Shaping a small helical binder for Avd

A phenylalanine sits in the middle of a helical face of Avd, a bacterial diversity-generating retroelement protein. Around it lie leucines, a tyrosine and another phenylalanine, with arginines and lysines toward the edges. The binder is an 82-residue miniprotein modelled with its second and third helices against this face. All the structures and binding outcomes here come from computation, and none has been measured.

Target sequence: MAESPIFVKTYDLLQWLVPRTLKFPREHRFVLATRIQTRAFDLQRALLFAAKASSARDTAQALQRADVELAELRLNLRLALDLTVLDARGYAHVARLTDEVGKLLGGWQRTLAH

Starting binder: SEIEEELEKVKELVAKSKKNPEARELAEELVEQRERLIAKVVKEFVEDGLDDEEEIEELEEAIEVLLRLLRYDLERLIAAFQ

That central residue is the target's F41, which initially meets binder R34, L37 and L69. Every mutation is in the binder, and each round is compared with the working design, the best one so far.

Round 1 changes Q to T at position 33, and computed binding goes down sharply. Binder Q33, on the second helix, rests against target Y11. With the shorter, branched threonine there is no reliable pose, so the contacts cannot say what went wrong. The glutamine stays.

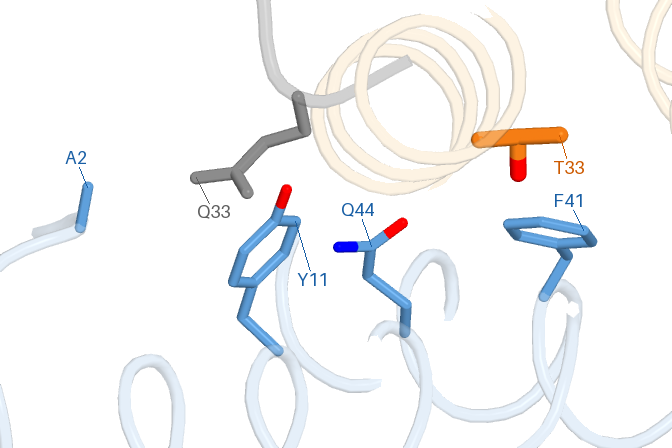
Q to T at position 33, overlaid on the earlier pose near target Y11, F41 and Q44, with the old side chain gray, the new one orange and target residues blue. Each close-up shows one of several predicted models, with close polar atoms joined by dashes; a bond that most other predictions lack is treated as absent in the text.

Round 2 tries E to Y at position 29, a turn earlier on that helix. Predicted affinity is higher. The glutamate only grazes target A2 and L48, whereas the tyrosine lies against both and reaches M1. A broad ring probably suits this nonpolar patch better than a charge does. Elsewhere, binder E25 picks up target M1 and binder R36 picks up target Y11, while binder F81 slips off target F49. The mutation joins the working design.

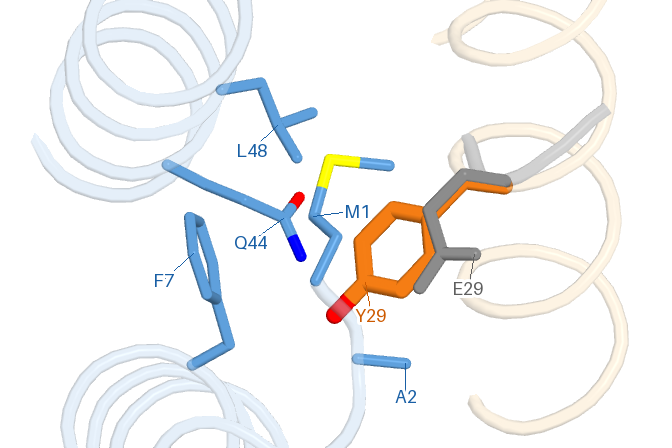
E to Y at position 29, with target M1, A2 and L48.

With L to V at position 37, round 3 is predicted to bind far worse. The leucine, midway along the second helix, sits against target F41. The valine variant docks differently, with position 37 beside target R78, L81 and Y91. Valine is also hydrophobic, but may be too short to hold the original arrangement. The leucine is kept.

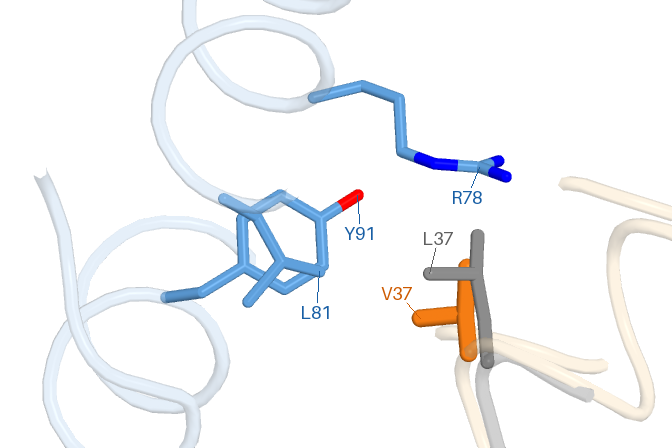
L to V at position 37, with the old binder overlaid on the new pose near target R78, L81 and Y91.

Round 4 pairs E to Q at position 25 with E to A at position 58, and computed binding holds about level. On the second helix, Q25 replaces a salt bridge to target K52 with a hydrogen bond and loses touch with target M1. On the third, A58 gives up salt bridges to target R26 and R29. Such peripheral charge pairs may add little because water competes for them. Neither mutation is kept.

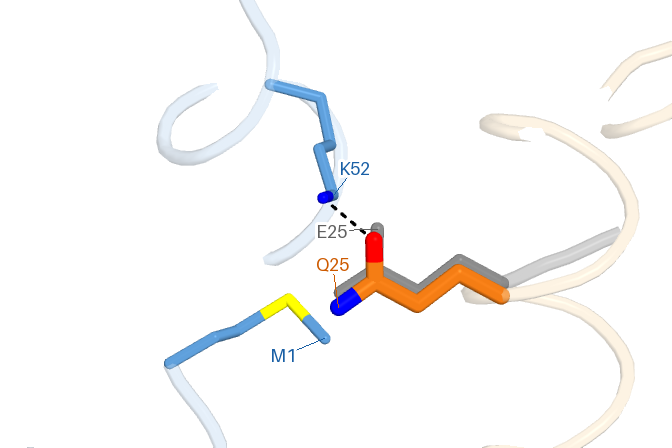
E to Q at position 25, with target M1 and K52.

Round 5 combines Y to V at position 29 with Q to T at position 33. Predicted affinity is essentially unchanged. The valine retains target L48 but loses M1 and A2, while the threonine touches target Y11 and hydrogen bonds to Q44. Binder L77 and F81 also come against target F49. The threonine that was so costly in round 1 is tolerated here, so its effect appears to depend on its surroundings. The working design keeps Y29 and Q33.

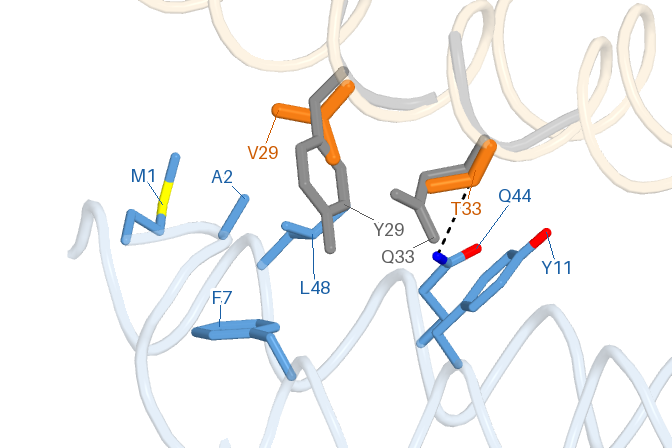
Y to V at position 29 and Q to T at position 33, with target M1, A2, Y11, Q44 and L48.

In round 6, R to F at position 36 sends computed binding steeply down. The arginine, on the second helix, lies along target Y11. A phenylalanine could in principle stack there, but this variant has no dependable pose. The spot may need a flexible chain with a charged tip, and the arginine remains.

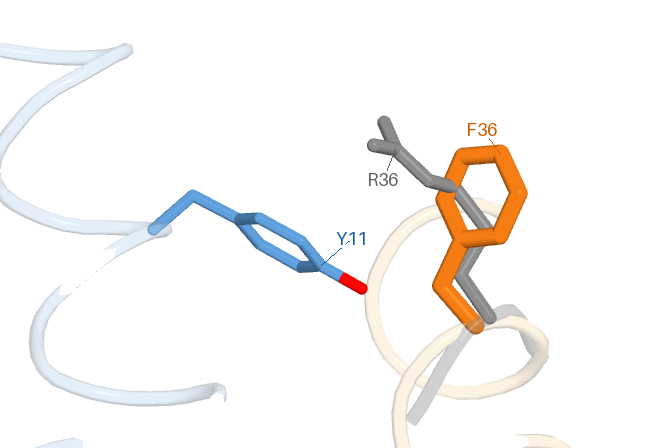
R to F at position 36, overlaid on the earlier pose beside target Y11.

Round 7 makes two mutations, F to N at position 45 and F to Y at position 81, and the result is predicted to bind better. On the second helix, N45 hydrogen bonds to target K23, where the phenylalanine only leaned on it. At the end of the third, Y81 settles onto target F49, which F81 was hardly reaching. Binder V41 loses contact with target L22. A polar partner for a lysine and a closer pair of rings are both plausible gains, but this round cannot separate them. Both are carried forward.

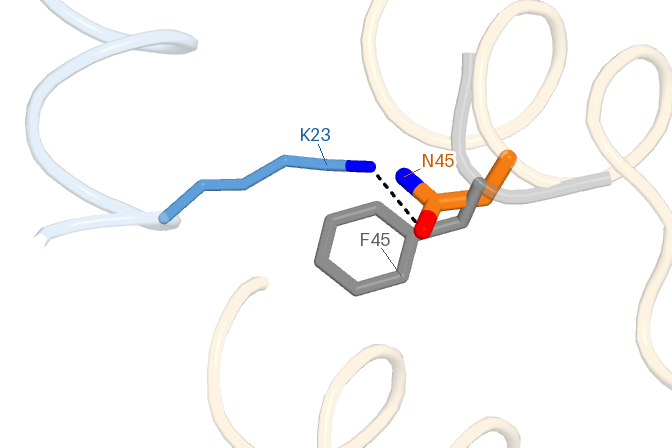
F to N at position 45, with target K23.

Round 8 changes L to F at position 69, in the middle of the third helix, and computed binding goes up. The leucine touches target Q37 and F41. The phenylalanine keeps these and extends to T38, which suggests that the larger side chain fills spare room. Binder R34 gains a hydrogen bond to target Q44, and binder V41 and D73 close on target L22 and R45 respectively, though binder L30 leaves target L48. F69 enters the working design.

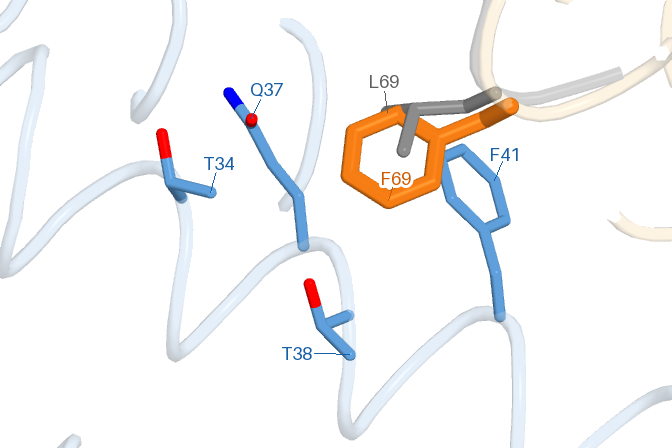
L to F at position 69, with target Q37, T38 and F41.

A to M at position 62, in round 9, makes little difference to predicted affinity. The alanine, on the third helix, already touches target L22, and the methionine also reaches K23. Brushing a flexible lysine may be worth little, and the alanine stays.

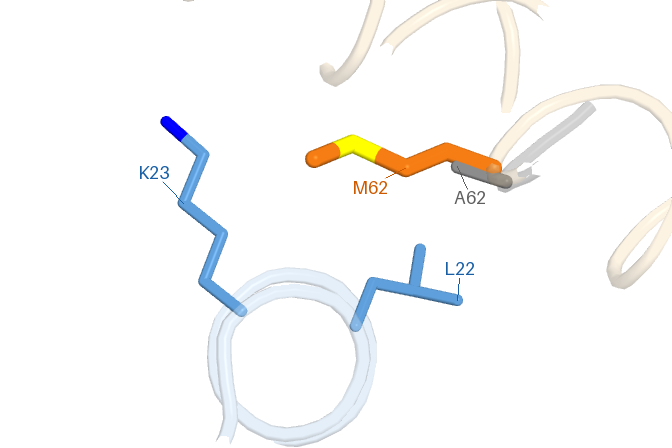
A to M at position 62, with target L22 and K23.

Round 10 puts in D to P at position 73. Predicted affinity is much lower. The aspartate forms a salt bridge with target R45, despite the like charge of target D42 nearby, and the proline variant finds no convincing pose. Proline removes the charge and, lacking a backbone NH, tends to break helices. Either could be responsible, and D73 is retained.

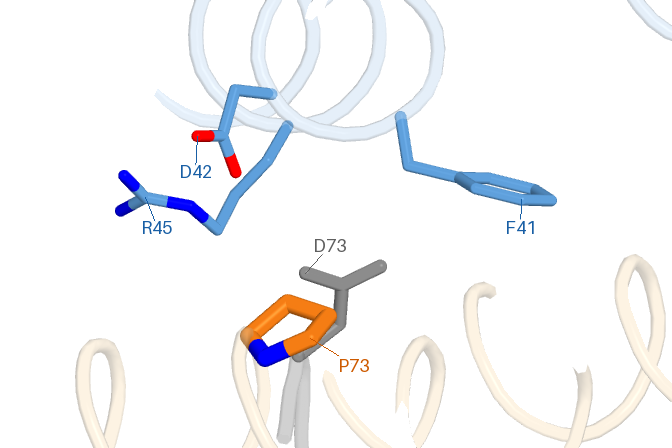
D to P at position 73, with target F41, D42 and R45.

For round 11 the mutation is E to D at position 55, and computed binding scarcely moves. Neither acid makes lasting contact with the target from this early part of the third helix. The working design is unchanged.

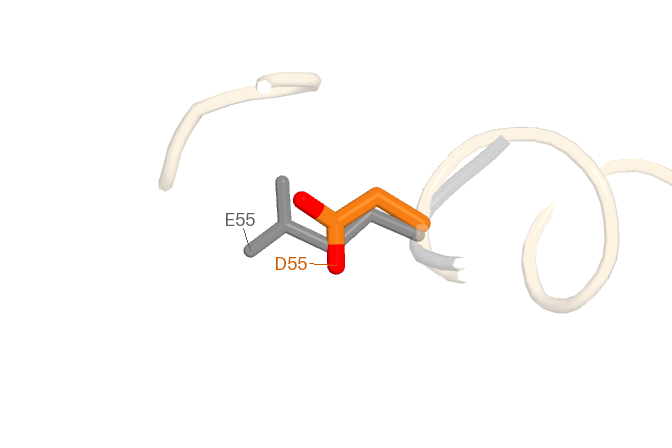
E to D at position 55, with no target residue close enough to draw.

Round 12, Y to R at position 72, is predicted to bind about as well as the working design. The tyrosine, on the third helix, only skims target D42 and R45, and the arginine holds no stable contact. Binder R76 gains a salt bridge to target D42, to no evident benefit. The tyrosine stays.

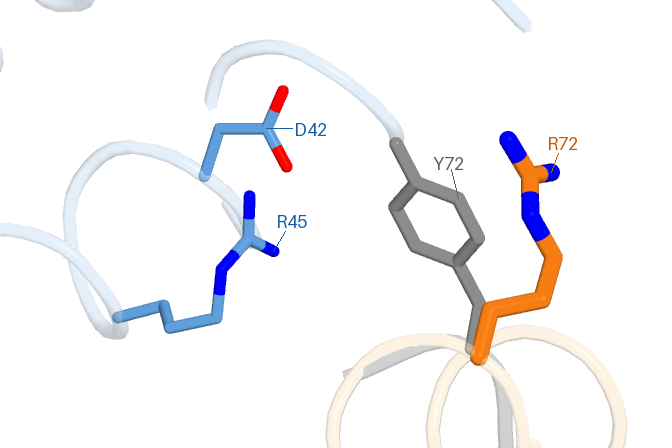
Y to R at position 72, with target D42 and R45.

Round 13 changes F to V at position 69, and computed binding falls a long way. The valine still touches target F41 but loses Q37 and T38. Predictions here now follow size, with phenylalanine ahead of leucine and far ahead of valine, as expected of a space that needs filling. F69 is kept.

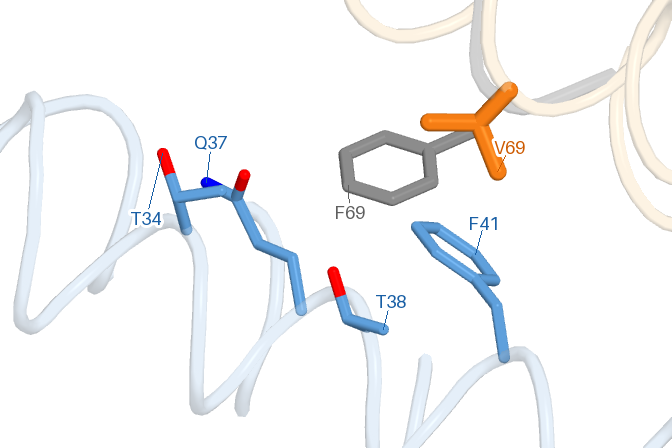
F to V at position 69, with target Q37, T38 and F41.

With Y to E at position 81 in round 14, predicted affinity is far lower. The tyrosine rests on target F49, while the glutamate finds no lasting partner, and the return of binder L30 to target L48 does not compensate. An acid is probably poor cover for an exposed aromatic ring. This supports keeping Y81, without showing which mutation helped in round 7.

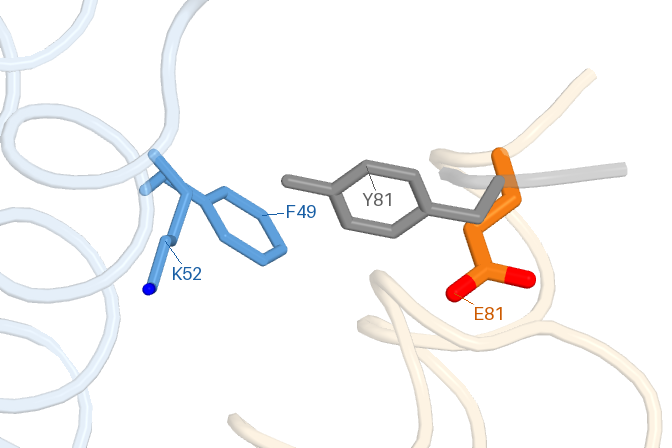
Y to E at position 81, with target F49 and K52.

Round 15 combines R to K at position 36 with Y to R at position 72, leaving computed binding much the same. The lysine lies on target Y11 as the arginine did. Binder R72 again has no steady partner, and binder R76 again pairs with target D42. Since the mutation at 72 is neutral alone, lysine seems a fair substitute at 36, consistent with a preference for a long, charged chain. Neither is adopted.

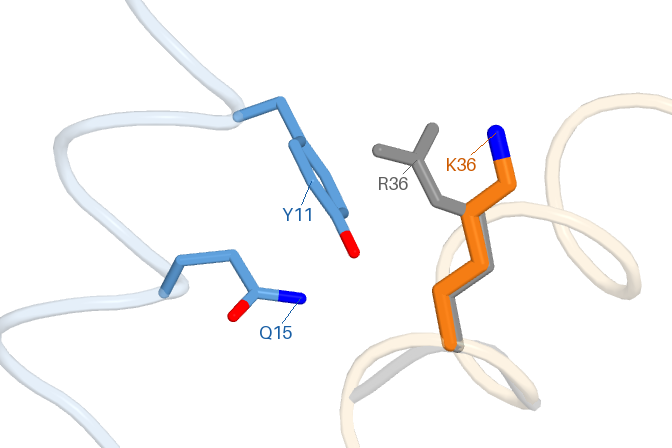
R to K at position 36, with target Y11 and Q15.

Round 16 tries R to Y at position 76, on the third helix, and predicted affinity stays about where it was. The arginine lies against target R45, and the tyrosine touches both R45 and F49. Binder L30 regains target L48 and binder Q33 hydrogen bonds to target Q44, but binder V41 loses target L22. The changes may offset one another, and R76 stays.

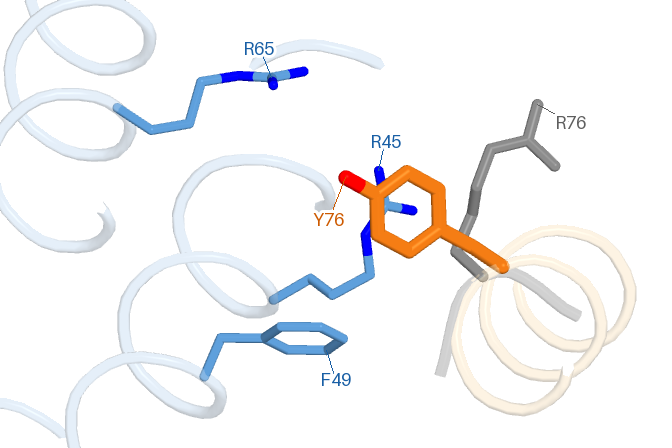
R to Y at position 76, with target R45 and F49.

The best design overall is the one from round 8, carrying Y29, N45, F69 and Y81. It is predicted to bind far better than the starting binder, with a confidently modelled interface, although the hydrogen bond from N45 is not among its final contacts.

Final binder: SEIEEELEKVKELVAKSKKNPEARELAEYLVEQRERLIAKVVKENVEDGLDDEEEIEELEEAIEVLLRFLRYDLERLIAAYQ

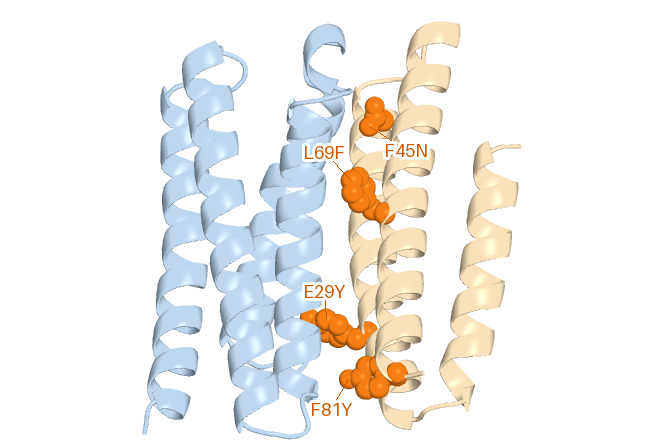
The final complex, with the target pale blue, the binder pale orange and side chains that differ from the start as orange spheres.

The predictions favor a binder that covers the target's central F41 from both helices, with leucine at 37 and a large aromatic at 69 that also reaches target Q37 and T38. They favor a ring at 81 against target F49, and tyrosine over glutamate at 29 beside target L48, though valine passes there when paired with threonine at 33. Target Y11 is best met by glutamine at 33 and arginine or lysine at 36, and target R45 by the aspartate at 73. Hydrophobic binder residues at 41, 62, 65 and 66 cover target L22.

The peripheral salt bridges from positions 25 and 58, and the side chains at 55, 72 and 76, appear more forgiving. What the predictions warn against is valine at 37 or 69, phenylalanine at 36, proline at 73, an acid at 81, and assuming that threonine at 33 behaves alike in every design.